User: The target is large ribosomal subunit protein uL1 from Methanothermococcus thermolithotrophicus.

Target sequence: MDRENILKAVKEARSLAKPRNFTQSLDLIINLKELDLSRPENRLKEQVVLPNGRGKEPKIAVIAKGDLAAQAEEMGLTVIRQDELEELGKNKKMAKKIANEHDFFIAQADMMPLVGKTLGPVLGPRGKMPQPVPANANLTPLVERLKKTVLINTRDKPLFHVLVGNEKMSDEELAENIEAILNTVSRKYEKGLYHVKSAYTKLTMGPPAQIEK

Starting minibinder sequence: DEEEILNYVIEFYFYVIEYKYGVKLSEEQKKKLREKFKEKFYKIDYVLTPNEMYELFEETYKELFLN

Backbone model:
Amino acid sequence: MDRENILKAVKEARSLAKPRNFTQSLDLIINLKELDLSRPENRLKEQVVLPNGRGKEPKIAVIAKGDLAAQAEEMGLTVIRQDELEELGKNKKMAKKIANEHDFFIAQADMMPLVGKTLGPVLGPRGKMPQPVPANANLTPLVERLKKTVLINTRDKPLFHVLVGNEKMSDEELAENIEAILNTVSRKYEKGLYHVKSAYTKLTMGPPAQIEK
Amino acid sequence: DEEEILNYVIEFYFYVIEYKYGVKLSEEQKKKLREKFKEKFYKIDYVLTPNEMYELFEETYKELFLN
Repeated sequence: MDRENILKAVKEARSLAKPRNFTQSLDLIINLKELDLSRPENRLKEQVVLPNGRGKEPKIAVIAKGDLAAQAEEMGLTVIRQDELEELGKNKKMAKKIANEHDFFIAQADMMPLVGKTLGPVLGPRGKMPQPVPANANLTPLVERLKKTVLINTRDKPLFHVLVGNEKMSDEELAENIEAILNTVSRKYEKGLYHVKSAYTKLTMGPPAQIEK
Repeated sequence: DEEEILNYVIEFYFYVIEYKYGVKLSEEQKKKLREKFKEKFYKIDYVLTPNEMYELFEETYKELFLN
């Protein structure tokens, strides 16, 4: 898959979609072939930094206390303090809701054992392991990186879809983001992109456009 | 202290393993798992994501106790 074919698919996906009263996201859909996903080493669970950003802000939760919790609140992030964390441990329905509603988790390192006891059962299966940080961390660099980061997760199926931007970004910016995903897939496997059966891109409400090999 | 942070993260992983496999790890099992995981982790010369780090821990658990 070269830049020209990626650009062609992006342009086609735009032309197939009808105008909406909201900014549509662009997704990439990858079908894989000839991989035994029962073997954990063949599964994709990768964070990929998109060079031109996601186009849509991620929801980030910070599990913290003291000064770190205050920093997270000032940044407008979701903050889970110790008493709230303990309550989530008693209410699995709410724990699942919190895990589903947030893209990334950050946790103060000395709270990680309690996070394991309370949210481990819901975060583990979702592939949303928290990034540990010291109590005196400056969250800004990590948060700025996560704002450009997407998660690829195949789990047990040879298929994933991933956000690569929005319709207001240029075709070139979207193509660069798609290439970052494809490069990650290529580096994961010894045979590279041979394992890609098909690739598509689409706007939220539009039909898919195939990226030719 | 990076070692202290790693120890906290390992305590988190014990809970995830116990839940996933329906087990209660003994203190002896935890000691073996911690030692073997650290041995593997310190040989890695690149930065692991949180999920990759857990996967290394889970592989270590399987090698020690499920082979």

Expert: Every structure and effect on binding here is a computational prediction, not a measurement.

User: Do the binder swaps E59->L and K62->I leave binding unchanged?

Expert: No, predicted binding goes up slightly, and this candidate becomes the running best. Both positions lie in helix 3, where the old side chains only graze target P40. L59 now brushes target E41, and I62 has no stable contact. Elsewhere, binder E55 gains a salt bridge with target K188. That pairing may help, but neither swap can be credited alone.

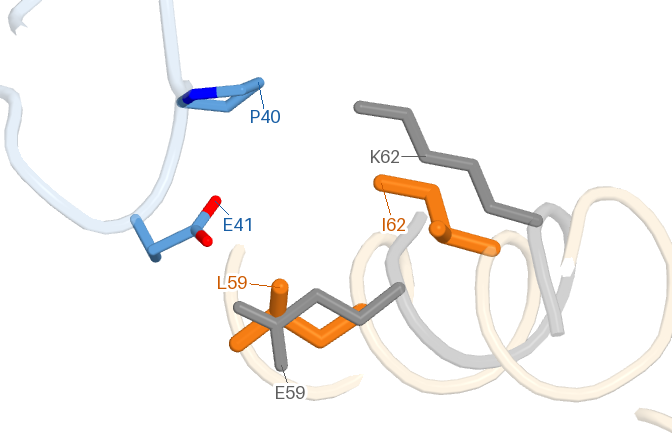
E59->L and K62->I near target P40 and E41, with old side chains gray, new ones orange and target residues blue. Here and below, any dashes link polar atoms that lie close in one sampled model; the text goes by what most predictions agree on, which may be fewer bonds.

User: If Y19->S were the only difference from the running best, would binding remain the same?

Expert: Yes, it is predicted to stay about the same, and the swap is not kept. In helix 1, serine rests against target P121 as tyrosine does, suggesting that this contact does not need a large ring.

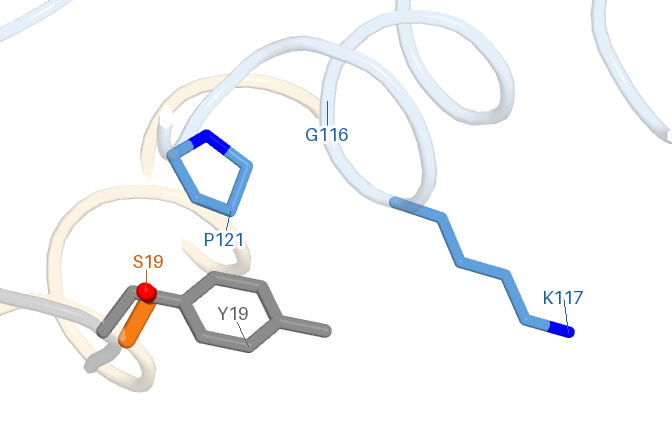
Y19->S with target G116, K117 and P121.

User: If L66->E went into the binder, would the complex be more or less stable?

Expert: Slightly less stable in the prediction, so L66 stays. Neither side chain has a lasting contact with the target from this end of helix 3, and the contacts do not explain the drop.

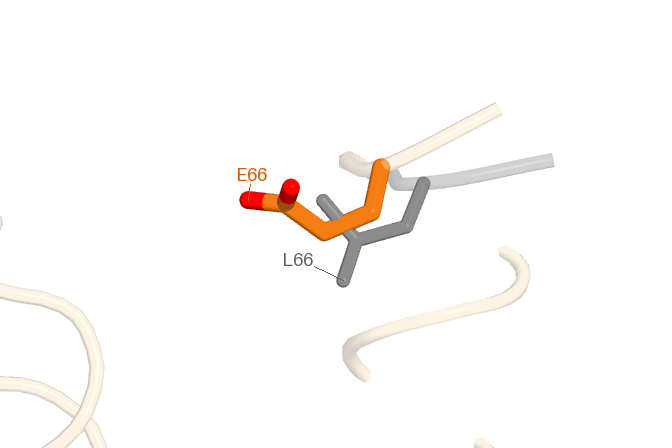
L66->E, with no target residue close enough to be drawn.

User: Does E52->Y leave binding unchanged?

Expert: No, computed binding goes down, and the running best stands. Binder E52, in helix 3, sits near the like charge of target E46. Tyrosine removes that pairing and lies against target K45, while binder E55 trades its salt bridge with target K188 for one with target R43. Apparently, relieving the repulsion with a bulky neutral ring is not enough to help.

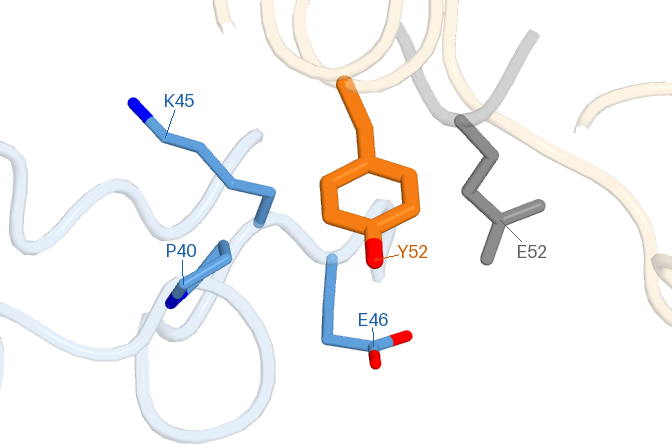
E52->Y with target P40, K45 and E46.

User: If Y19->A, K20->E, E35->D and Y46->V were the only differences from the running best, would binding remain the same?

Expert: No, it is expected to decrease, so this candidate is set aside. In helix 1, A19 keeps the contact with target P121, and E20 forms a salt bridge with target R43 where K20 has no regular partner. Binder positions 35, in helix 2, and 46, in a loop, stay off the interface.

Binder E58 also pairs with target R43, but binder I5, P50 and N51 lose their packing against target P134, P130 and M129, respectively. Those losses may outweigh the new charge pairs, though no single swap can be blamed.

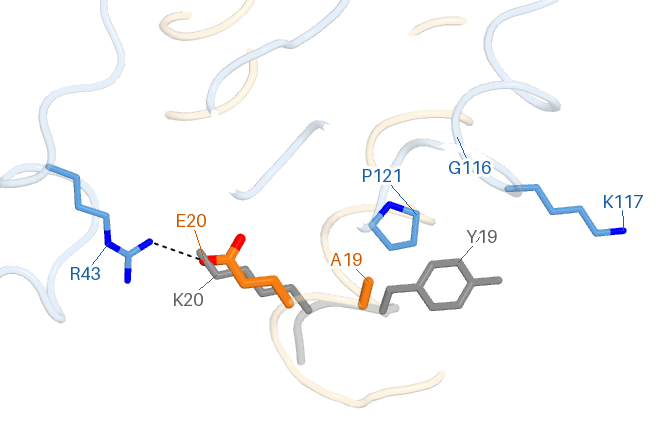
Y19->A and K20->E with target R43, G116, K117 and P121.

User: With I5->Y, Y19->W, P50->N and N51->L in the binder, would the complex be more or less stable?

Expert: Far less stable, by the prediction, and none of these is kept. In the running best, I5 and Y19 of helix 1 touch the target, the former at A109 and P134 and the latter at P121. In helix 3, P50 sits against target M129, P130 and Q131, and N51 hydrogen-bonds to the backbone of target G127 and M129.

The altered binder cannot be placed reliably, so its contacts are unknown. Leucine cannot make asparagine's side-chain hydrogen bonds, which is one plausible cost, but any of the swaps could contribute.

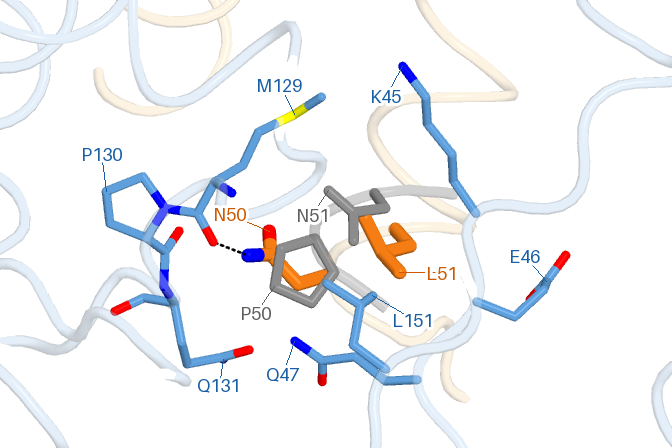
N51->L and P50->N with target K45, E46, Q47, M129, P130, Q131 and L151.

User: Do Y19->A, K20->E, Y46->V and E52->R together leave binding unchanged?

Expert: No, predicted binding goes up, and all four enter the running best. Binder A19 still meets target P121, E20 gains a salt bridge with target R43, and V46, like Y46, stays off the interface. Binder E58 pairs with target R43 too. At binder position 52, arginine turns the like-charge pairing with target E46 into a salt bridge, although it lies near positive target K188.

The earlier candidate that shares three of these swaps carries E35->D instead of E52->R and fares worse. That points toward R52 as the helpful change without fully isolating it.

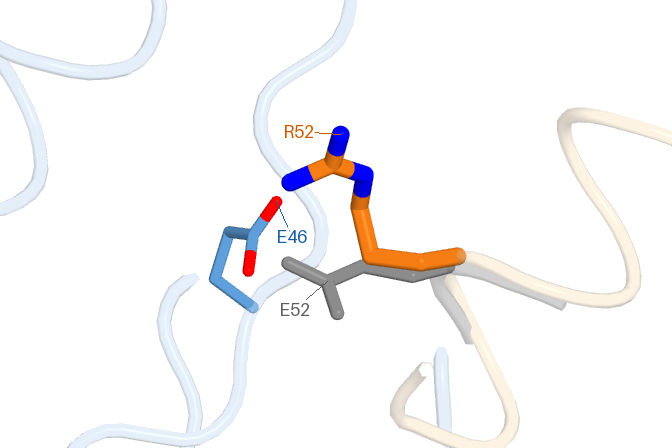
E52->R with target E46.

User: If E58->Y were the only difference from the running best, would binding remain the same?

Expert: Yes, modelled binding is about the same, so E58 stays. Both side chains lean on target P40 from helix 3. Tyrosine replaces the salt bridge to target R43 with a hydrogen bond, which suggests that either kind of polar partner can serve here.

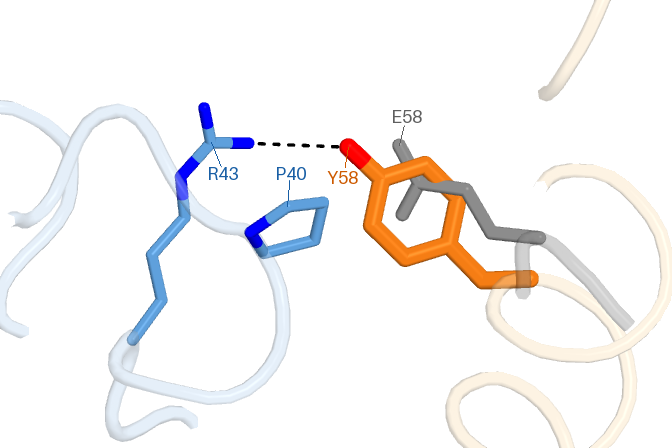
E58->Y with target P40 and R43.

User: If Y8->L, K43->A, D45->P and M53->T went into the binder, would the complex be more or less stable?

Expert: About equally stable, as computed, and the running best is unchanged. In helix 1, L8 touches target A109, D110 and P113 just as Y8 does, so a nonaromatic hydrophobic side chain seems adequate in this combination. Binder positions 43 in helix 2, 45 in the loop and 53 in helix 3 have no persistent target contact before or after.

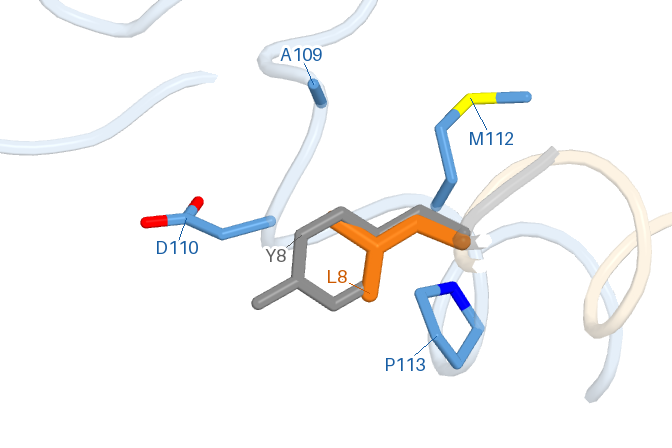
Y8->L with target A109, D110, M112 and P113.

User: Does V9->T leave binding unchanged?

Expert: No, predicted binding rises slightly, and T9 joins the running best. In helix 1, valine sits against target P132, whereas the similarly shaped but more polar threonine only skims target M112 and P132. Meanwhile binder I5 picks up target P132, and binder T49 and N51 engage target E46 through a hydrogen bond and packing, respectively. The small gain may come from these adjustments more than from threonine's own contacts.

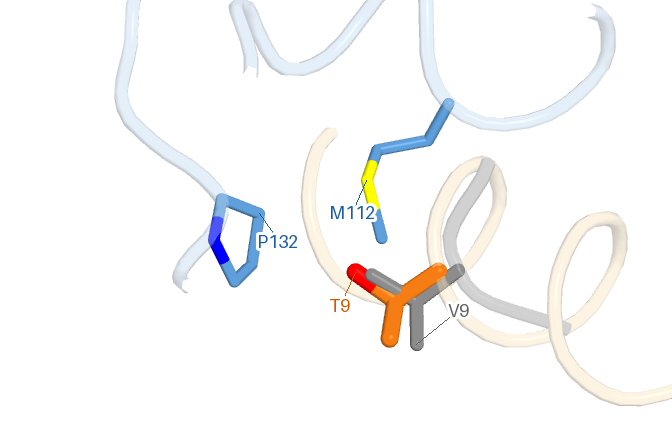
V9->T with target M112 and P132.

User: With T49->S as the only difference from the running best, would binding remain the same?

Expert: Yes, it is expected to be about the same, and T49 is retained. Serine at this loop position keeps the hydrogen bond to target E46 but loses threonine's packing against it. The extra methyl group appears to matter little.

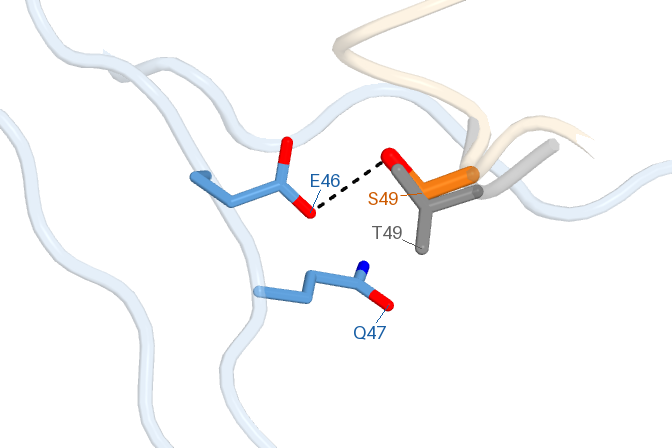
T49->S with target E46 and Q47.

User: Would K32->I make the complex more or less stable?

Expert: About equally stable in the prediction, so the swap is not carried forward. Neither side chain engages the target from helix 2. The hydrogen bond between binder T49 and target E46 disappears in this candidate, hinting that it is dispensable.

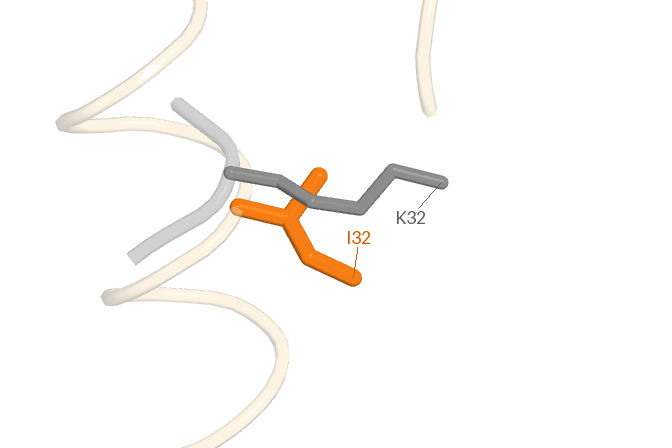
K32->I, with no target residue near enough to be shown.

User: Does F12->I leave binding unchanged?

Expert: No, predicted binding falls sharply, and F12 stays. From helix 1, its ring nestles among target M112, V115, G116, M129 and P130. Isoleucine reaches most of these, plus target G120, but misses V115. Binder I5 also loses target A109 and P134. The likely reason is that a shorter, branched side chain cannot fill this hydrophobic patch as the flat ring does, so the helix sits differently.

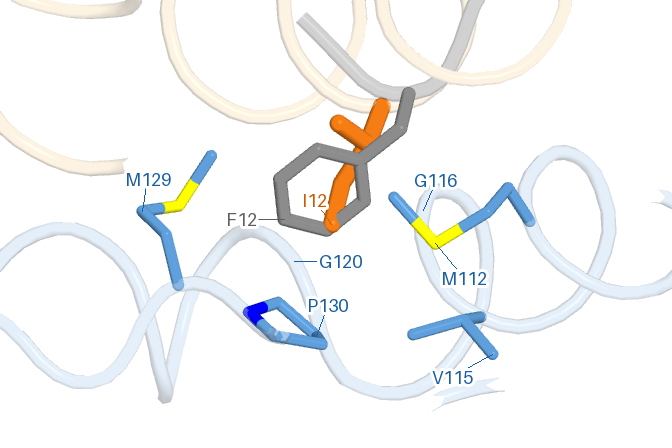
F12->I with target M112, V115, G116, G120, M129 and P130.

User: If R34->K were the only difference from the running best, would binding remain the same?

Expert: Yes, computed binding is about the same, so R34 remains. The swap preserves the positive charge at a helix 2 position where neither residue holds a contact with the target.

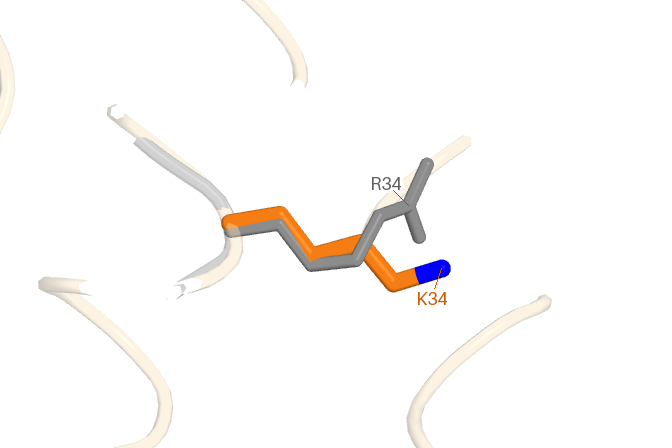
R34->K, with no target residue within drawing range.

User: Which candidate is best overall, and what does this target want from a binder?

Expert: The best is the candidate that adds V9->T to the earlier E59->L, K62->I, Y19->A, K20->E, Y46->V and E52->R. Its predicted binding is far better than the start's, and its interface is modelled with confidence.

Final sequence: DEEEILNYTIEFYFYVIEAEYGVKLSEEQKKKLREKFKEKFYKIDVVLTPNRMYELFELTYIELFLN

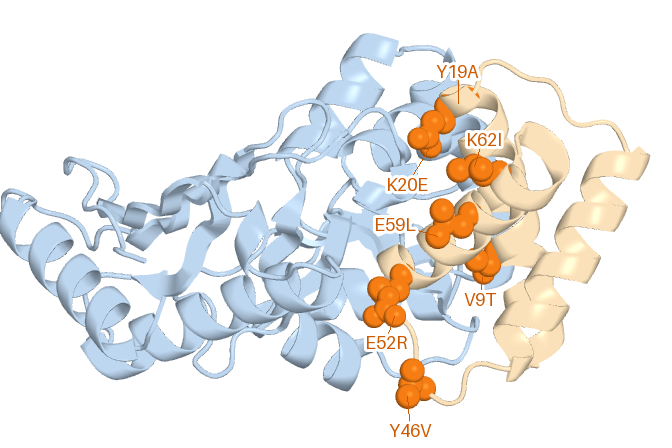
The whole final complex, with the target pale blue, the binder pale orange and side chains that differ from the start as orange spheres.

The predictions favor a largely hydrophobic face on binder helix 1, centered on an aromatic F12 against target M112, V115 and M129, with I5, Y8, Y15 and V16 alongside. Leucine appears acceptable at binder position 8, threonine is slightly preferred to valine at 9, and a small residue suffices at 19. At the start of helix 3, they favor keeping P50 against target M129 to Q131, and N51 as a hydrogen-bond partner for the backbone of target G127, though neither is tested alone.

Around this core, they favor complementary charges: binder E20 for target R43, binder E55 for target K188, and binder R52 beside target E46, although that last pair shows only packing in the final model. They disfavor isoleucine at binder position 12, tyrosine at 52, the combination of I5->Y, Y19->W, P50->N and N51->L, and, mildly, glutamate at 66.